# Nanobody replacements at the interface with Colicin-D

The target is Colicin-D from *Serratia rubidaea*.

Target sequence: MSNERNGGDQPGNELGWYAYPGDSQNAERELGKRLDKKFKHAAEFGIADTQKNHAALIKFRDAVTAHLTDRDTIKWGTYLPIKDSTVFFNTKTKNVVVLSGDNHFVSGWRLQEGTQQYKKCIEQGILG

Starting nanobody (numbered sequentially along the chain): EVQLVESGGGLVQAGGSLRLSCVASGIGANVYNMAWYRQPPGNERDWVATILGRATYYADSVKGRFTVSRDNAKNTLYLQMNSLEPEDTATYYCWDFERNIWGQGTLVTVSS

Structure prediction before any mutation:
Amino acid sequence: MSNERNGGDQPGNELGWYAYPGDSQNAERELGKRLDKKFKHAAEFGIADTQKNHAALIKFRDAVTAHLTDRDTIKWGTYLPIKDSTVFFNTKTKNVVVLSGDNHFVSGWRLQEGTQQYKKCIEQGILG
Amino acid sequence: EVQLVESGGGLVQAGGSLRLSCVASGIGANVYNMAWYRQPPGNERDWVATILGRATYYADSVKGRFTVSRDNAKNTLYLQMNSLEPEDTATYYCWDFERNIWGQGTLVTVSS
């Protein structure tokens, strides 16, 4: 059922809140820029909007938040291009979200089964 | 502080079965997100299986013959190995990615 010990592995405020806007206006602005640059991946998170606008970016932010809090999302892996990064892999959707060491959003996308990227993630906990 | 200890290896005839155990001990120990690797004599370590939450993943060479499972109450990860072949001969290791720790290994020898 759950992939965590009750309370032990569940993200605390330090992981979930750092990925979400609301800590400061600067943090929200930078998250918006990152989501904007990564909007090409929004459809993989269920965003049907094809035009990038403020409303679509809010939907994408909310989808990333839902991914990070999903019971099937496992803290598993490191994204090599970003030192001290963490990969949050969902075993059902096969989506990943990457956070920096400061728990800021870096990117997110869906891993394709059969690719080397997917295999390295599963086998070694390495992405990129 | 966390230690992993594998056991259950031994000599078995081809076609036989073995069940390996990996016990995690120490403060904060768990076996929730783990992998099994094996190192054949004279070769590098090869990935065998990964368990992430309820999801399991297997190398093609062992799929259908090996099953990974866990008992959280005992902090123990298991690898059930059926239909063993001489090519399965190796030292088997469990691996905790988050802590980047390995067990000492348990030797499995499959004779023809």

All structures and binding outcomes described here are computational predictions, not measurements.

## R54Q/W95Y

The starting nanobody is the first reference. Its Arg54, in CDR2, has no stable target contact, while Trp95, in CDR3, rests against target Gln124.

Predicted binding is reduced, and the mutant is set aside. Neither new residue holds a contact, although binder Phe97 now reaches Gln124. The smaller ring at 95 may cover the target less well, but its effect cannot be separated from that of the charge lost at 54.

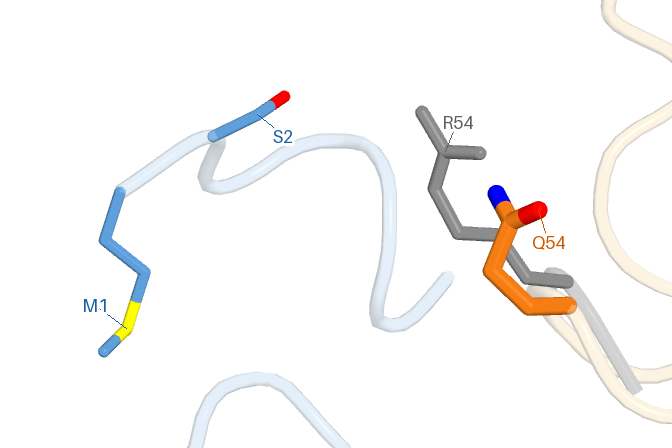
R54Q near target Met1 and Ser2, with the old side chain in gray, the new one in orange and target residues in blue. Here and below, any dashes link polar atoms that lie close in one sampled model; the text counts only contacts that most of the models share.

## Y32W/Y57L/F97Y

Binder Tyr32, in CDR1, grazes target Asp9, and Tyr57, in CDR2, lies against target Ile122. Phe97, in CDR3, covers target Trp76, Gly77 and Gly125.

This combination greatly reduces predicted binding and is dropped. The mutant cannot be placed reliably on the target. Leucine may be a poor substitute for a flat ring against Ile122, or the added bulk at 32 or 97 may not fit.

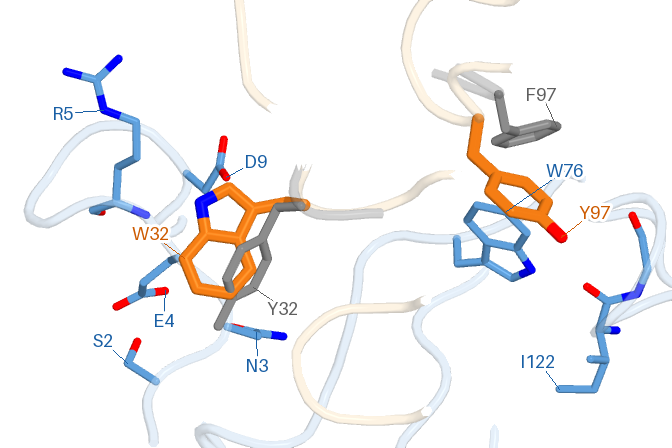
F97Y and Y32W overlaid on the reference pose, with target residues including Asp9, Trp76 and Ile122.

## Y32L/W95T/E98A

In the reference, Tyr32 skims target Asp9 and Trp95 meets target Gln124. Glu98, in CDR3, forms a salt bridge with target Lys75.

Predicted binding is essentially unchanged, so the reference stays. Leu32 and Thr95 have no lasting contacts, and Ala98 only brushes target Trp76. Binder Phe97 gains Gln124 but loses target Gly77 and Gly125, while binder Thr50 loses Trp76. Neither the salt bridge nor Trp95 appears indispensable, though opposing effects could be cancelling.

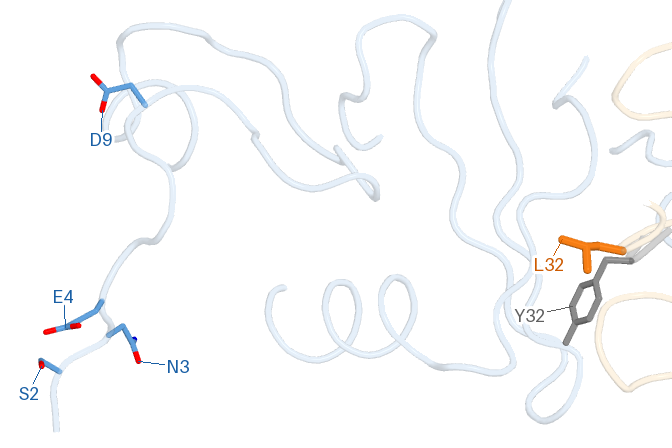
Y32L with target Ser2, Asn3, Glu4 and Asp9.

## Y32T/L52A

Tyr32 is at the margin of the interface, by target Asp9. Leu52, in CDR2, sits against the aromatic target residues Trp76 and Phe89.

The pair is not kept, as predicted binding is sharply reduced. No dependable pose emerges. Since the preceding mutant tolerates losing Tyr32, the likelier cause is L52A, which removes most of a hydrophobic side chain suited to those rings.

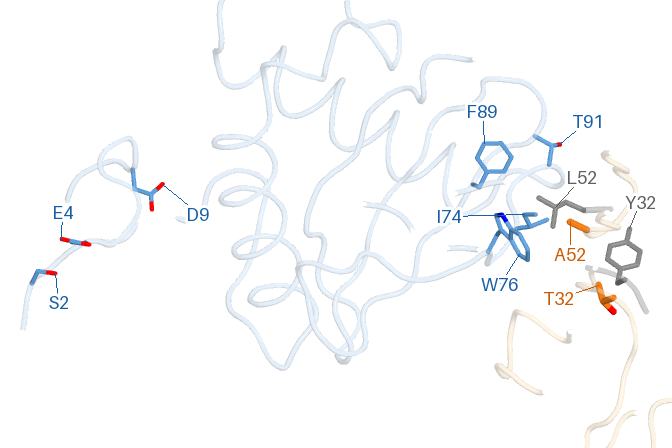
L52A and Y32T with target residues including Asp9, Trp76 and Phe89.

## N33A/L52T/A55L

Binder Asn33, in CDR1, touches target Trp76, as does Leu52, which also reaches target Phe89. Ala55, in CDR2, lies against Thr91 in a target loop.

Predicted binding is strongly reduced, leaving the reference in place. The binding mode becomes uncertain. Shortening residues 33 and 52 plausibly uncovers Trp76, while leucine may be too large beside Thr91.

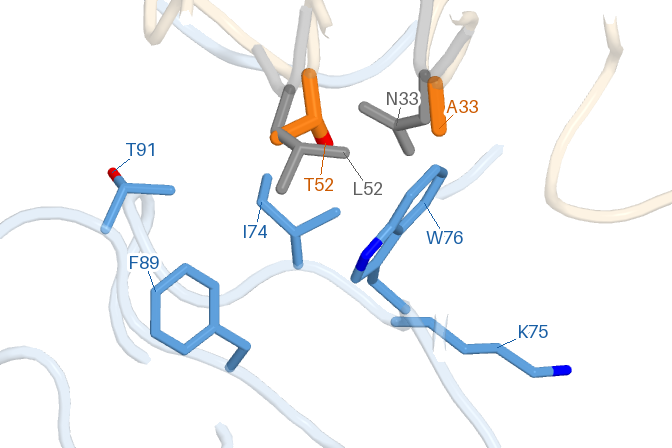
L52T and N33A superposed on the reference pose, with target residues including Trp76, Phe89 and Thr91.

## Y57F/F97Q/E98Q

Tyr57 contacts target Ile122, Phe97 spans target Trp76, Gly77 and Gly125, and Glu98 pairs with target Lys75.

Predicted binding is improved, and this mutant becomes the reference. Phe57 keeps the Ile122 contact. Gln97 retains the neighbors of the phenylalanine and adds a hydrogen bond to the Gly77 backbone, whereas Gln98 only grazes Lys75. Binder Leu52 also gains target Thr91, and Trp95 gains Trp76.

An amide can bond to exposed backbone on a target strand as a phenyl ring cannot. This offers a plausible explanation, although no replacement is tested alone.

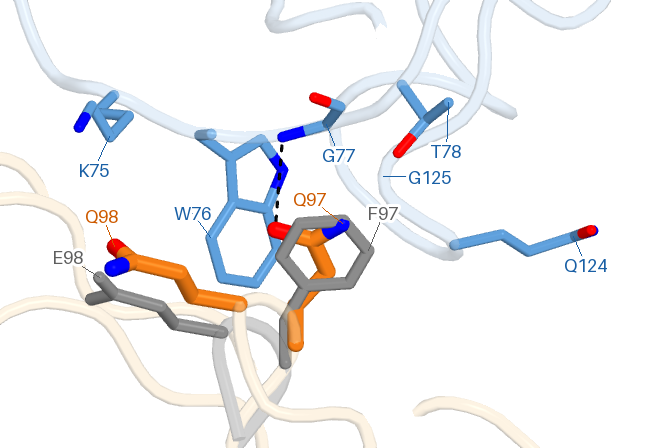
F97Q and E98Q with target residues including Lys75, Trp76, Gly77 and Gly125.

## G53S/Q97G

Gly53, in CDR2, lies just within reach of target Ile74. Gln97 contacts target Trp76, Gly77 and Gly125 and hydrogen-bonds to the Gly77 backbone.

Here predicted binding is reduced, and neither replacement is retained. Ser53 settles against Ile74, and binder Gln98 gains a hydrogen bond to the backbone of target Lys75, but Gly97 keeps only a glancing contact with Trp76. The gains probably fail to offset the missing glutamine, though serine may carry its own cost.

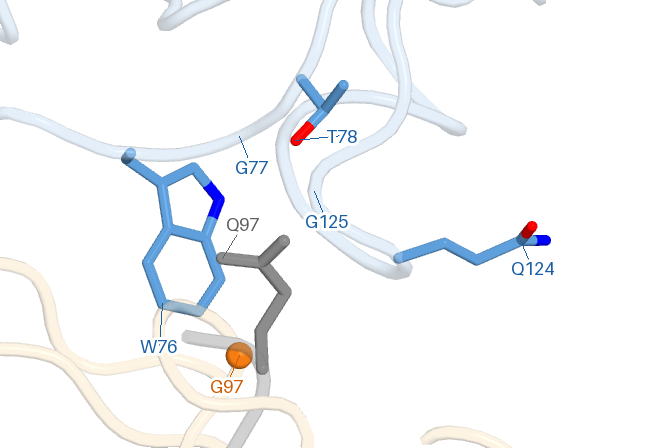
Q97G with target Trp76, Gly77, Thr78, Gln124 and Gly125.

## N33L/L52I/G53D

In the current reference, Asn33 touches target Ile74 and Trp76. Leu52 nestles among target Ile74, Trp76, Phe89 and Thr91, and Gly53 skims Ile74.

A large reduction in predicted binding follows, and the mutant is discarded. Its position on the target is unresolved. Isoleucine branches closer to the backbone than leucine and may fit this patch poorly. Asp53 would also bring a charge beside nonpolar Ile74, and Leu33 gives up a polar amide.

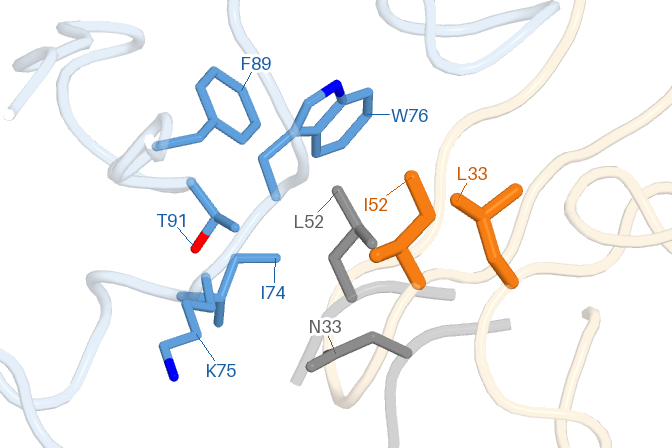
L52I and N33L with target Ile74, Lys75, Trp76, Phe89 and Thr91.

## T50Y/A55Q

Thr50, in CDR2, links a target strand and helix by touching Trp76 and hydrogen-bonding to the Ile122 backbone. Ala55 abuts target Thr91.

Predicted binding is greatly reduced, and the reference stands. No reliable complex is obtained. Both replacements enlarge small residues already in contact with the target, so crowding is likely, and tyrosine probably cannot reproduce the short-reach hydrogen bond of threonine.

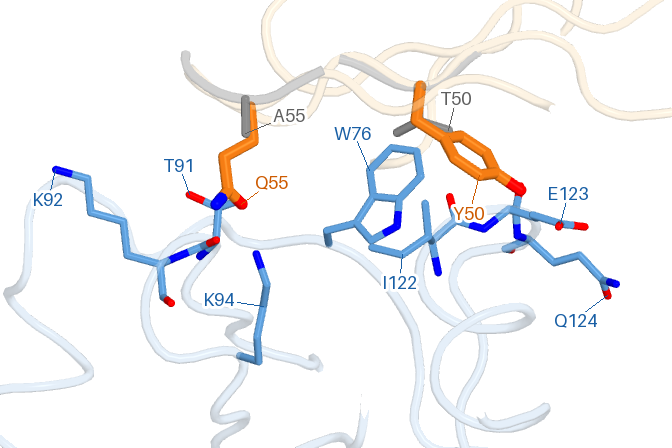
T50Y and A55Q overlaid on the reference pose, with target residues including Trp76, Thr91 and Ile122.

## T50E/L52A/R54Q

Thr50 bridges target Trp76 and Ile122, and Leu52 occupies the patch around target Trp76 and Phe89. Arg54 now lies near another positive charge, target Arg71.

With predicted binding markedly reduced, the mutant is not pursued. It has no well-defined pose. Any relief of repulsion at 54 is presumably outweighed by the lost leucine packing, by a carboxylate forced against Trp76, or by both.

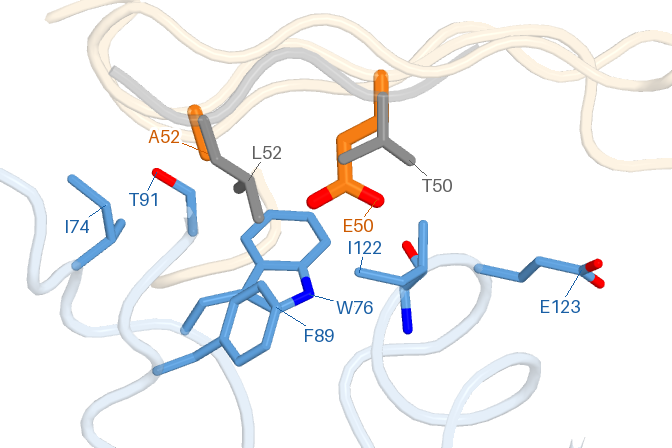
L52A and T50E superposed on the reference pose, with target residues including Trp76, Phe89 and Ile122.

## T50Y/A55K

Tyrosine again replaces Thr50, the partner of target Trp76 and the Ile122 backbone. Lysine replaces Ala55, next to target Thr91.

Predicted binding is again greatly reduced, and the reference is kept. The modelled placement is unreliable. The shared T50Y is a natural suspect, but both mutants also put a long side chain at 55, so the causes remain entangled.

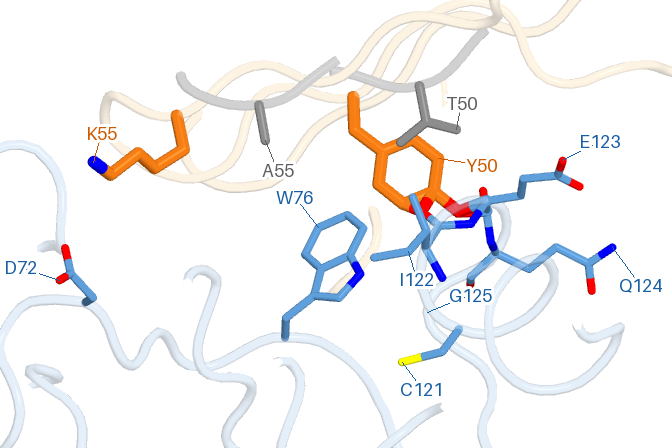
T50Y and A55K with target residues including Asp72, Trp76, Ile122 and Glu123.

## T50S/L52R/R54K

All these replacements fall in CDR2. Thr50 contacts target Trp76 and Ile122, Leu52 meets target Ile74, Trp76, Phe89 and Thr91, and Arg54 neighbors target Arg71.

The mutant shows sharply reduced predicted binding and is left behind. No trustworthy pose is found. Serine preserves a hydroxyl and lysine a positive charge, which points to the long, charged Arg52 in a largely nonpolar patch. Losing the methyl group of Thr50 could also matter.

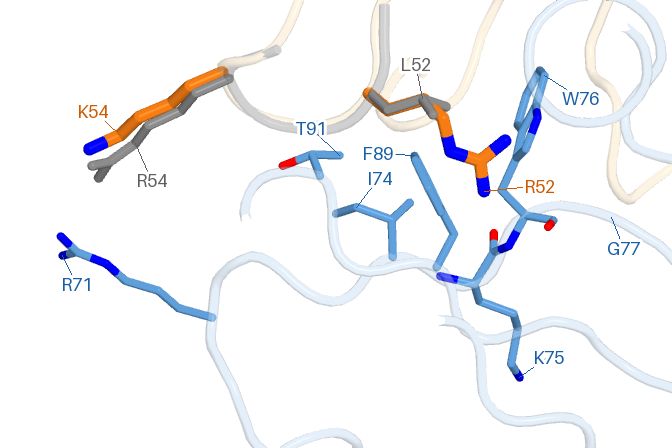
L52R and R54K overlaid on the reference pose, with target residues including Arg71, Trp76 and Phe89.

## N33L/L52R/Q97T

Asn33 and Leu52 share target Ile74 and Trp76, with Leu52 extending to Phe89 and Thr91. Gln97 touches target Trp76 and Gly125 and bonds to the Gly77 backbone.

Predicted binding is heavily reduced, so the reference remains. The nanobody shifts on the target. Arg52 lies against Trp76 and hydrogen-bonds to its backbone, Leu33 has no stable partner, and Thr97 just reaches target Gln124.

Binder Arg54 now bonds to the backbone of target Arg71, and Phe57 meets Trp76, but Thr50 loses Trp76 and Ala55 loses Thr91. The new bonds apparently do not compensate for the disrupted packing.

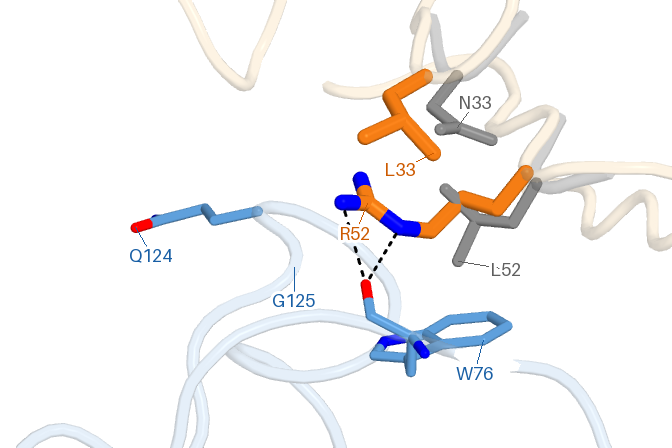
L52R and N33L with target Trp76, Gln124 and Gly125, the reference binder overlaid on the new pose.

## Y32D/F57Y

Tyr32 has no persistent target contact in this reference. Phe57 rests on target Ile122, and its replacement restores the starting residue.

The pair improves predicted binding and is carried forward as the new reference. Asp32 likewise lacks a stable contact, Tyr57 stays on Ile122, and binder Gln97 loses target Gly125. These contacts do not explain the improvement, which could come from either replacement.

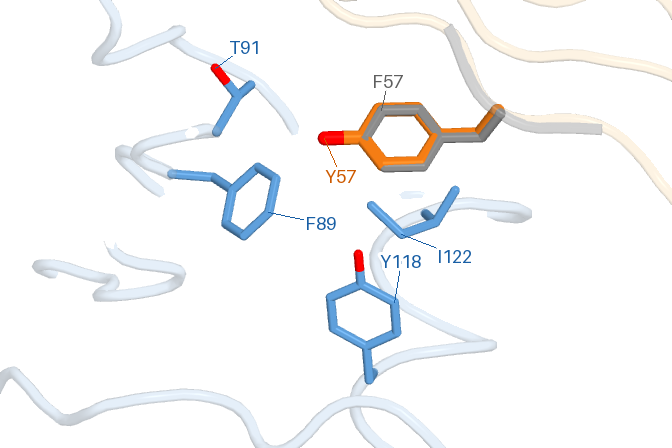
F57Y with target Phe89, Thr91, Tyr118 and Ile122.

## T50R/G53H/R54G

Thr50 touches target Trp76 and bonds to the Ile122 backbone. Gly53 borders target Ile74, and Arg54 lies close to target Arg71.

Predicted binding is strongly reduced, and the changes are not adopted. The pose is indeterminate. R54G removes a like-charge pairing, but arginine and histidine probably demand more room than positions 50 and 53 provide. Moving the glycine may also reshape CDR2.

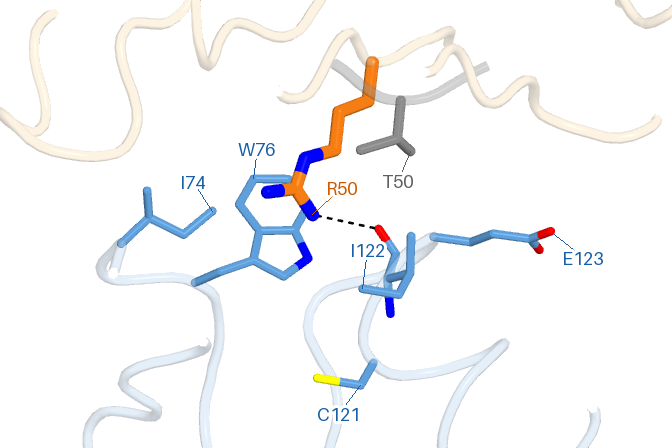
T50R with target Ile74, Trp76, Cys121, Ile122 and Glu123.

## G53L/Y57Q

Gly53 makes marginal contact with target Ile74, while the Tyr57 ring lies against target Ile122.

The result is greatly reduced predicted binding, and the reference holds. No convincing binding mode remains. Glutamine offers Ile122 less nonpolar surface than tyrosine or phenylalanine, and leucine may crowd Ile74 or strain a turn that suits glycine.

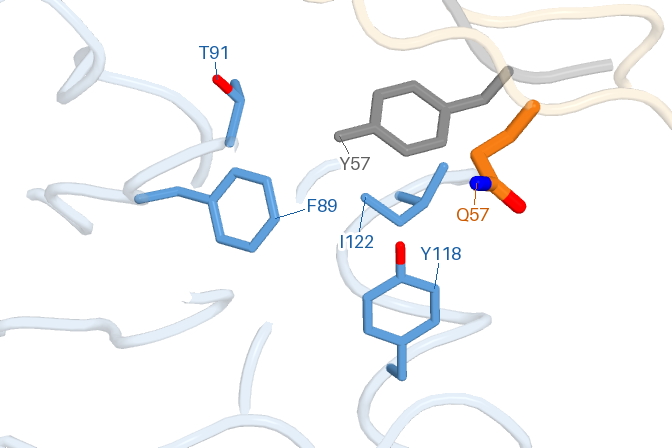
Y57Q with target Phe89, Thr91, Tyr118 and Ile122.

## N33V/T50M

Both Asn33 and Thr50 contact target Trp76. Asn33 also reaches target Ile74, and Thr50 bonds to the backbone of target Ile122.

Predicted binding is reduced by a wide margin, so neither is kept. The complex cannot be modelled with confidence. Both side chains become more hydrophobic, but they change shape and lose hydrogen-bonding groups, suggesting that nonpolar character alone is insufficient around Trp76.

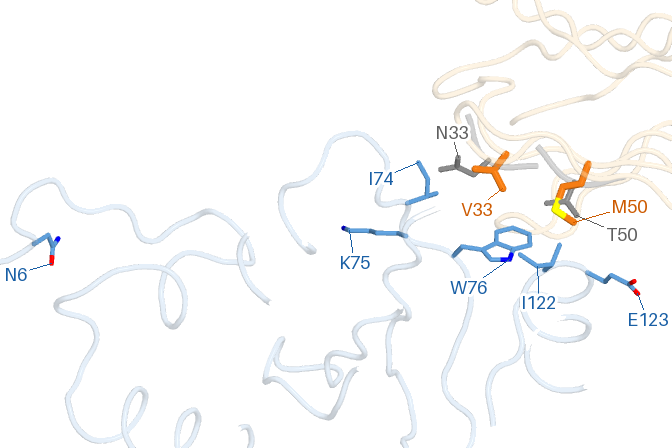
T50M and N33V with target residues including Ile74, Trp76 and Ile122.

## N33H/G53P

Asn33 sits against target Ile74 and Trp76, with Gly53 at the edge of Ile74.

These replacements greatly reduce predicted binding and are not carried forward. The orientation of the nanobody is uncertain. Histidine may be too bulky beside Trp76, and proline may forbid a CDR2 conformation available to glycine.

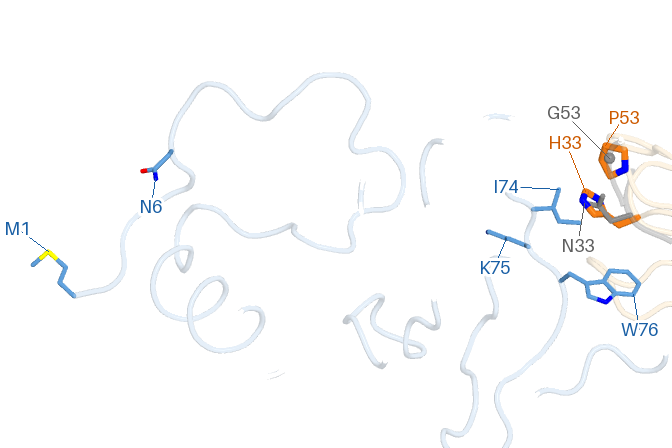
N33H and G53P with target residues including Ile74, Lys75 and Trp76.

## Final design and preferences of the target

The best design is the Y32D/F57Y mutant, which differs from the starting nanobody by Y32D/F97Q/E98Q. Its predicted binding is greatly improved over the start, and its interface is modelled with confidence.

Final sequence: EVQLVESGGGLVQAGGSLRLSCVASGIGANVDNMAWYRQPPGNERDWVATILGRATYYADSVKGRFTVSRDNAKNTLYLQMNSLEPEDTATYYCWDQQRNIWGQGTLVTVSS

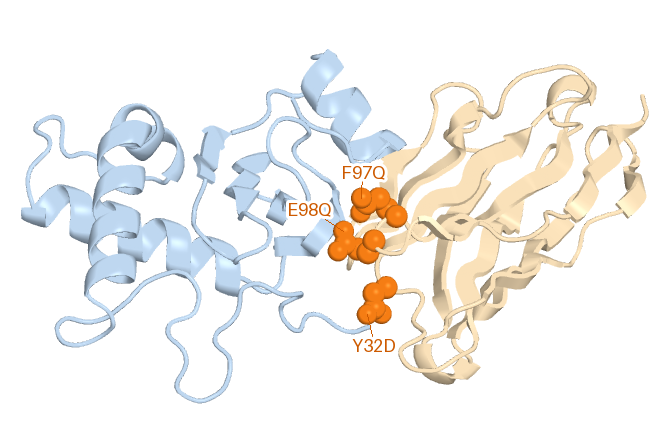
The whole final complex, with the target in pale blue, the binder in pale orange and side chains that differ from the start as orange spheres.

The predictions favor a binder that surrounds target Trp76 and also engages the helix bearing Ile122 to Gln124. Because replacements always come in combination, individual preferences are inferences.

Around Trp76, the favored binder residues are a compact asparagine at 33, a threonine at 50 that bonds to the Ile122 backbone, and a leucine at 52 that also covers Ile74, Phe89 and Thr91. Every mutant altering any of these has greatly reduced predicted binding. Small residues suit binder positions 53 and 55, and an aromatic ring at 57 suits Ile122. Framework Trp47 contacts target Ile122 and Glu123, and framework Tyr37 bonds to the Glu123 backbone, though neither is varied.

In CDR3, the predictions favor keeping Trp95 against target Trp76 and Gln124, with a glutamine at 97 that can bond to the Gly77 backbone. Neutral Gln98 serves beside target Lys75 without a salt bridge, and peripheral position 32 accepts aspartate. The changes to avoid are added bulk or charge at 50, 53 and 55, a shorter, differently branched or charged residue at 52, loss of the ring at 57, and truncation of Gln97.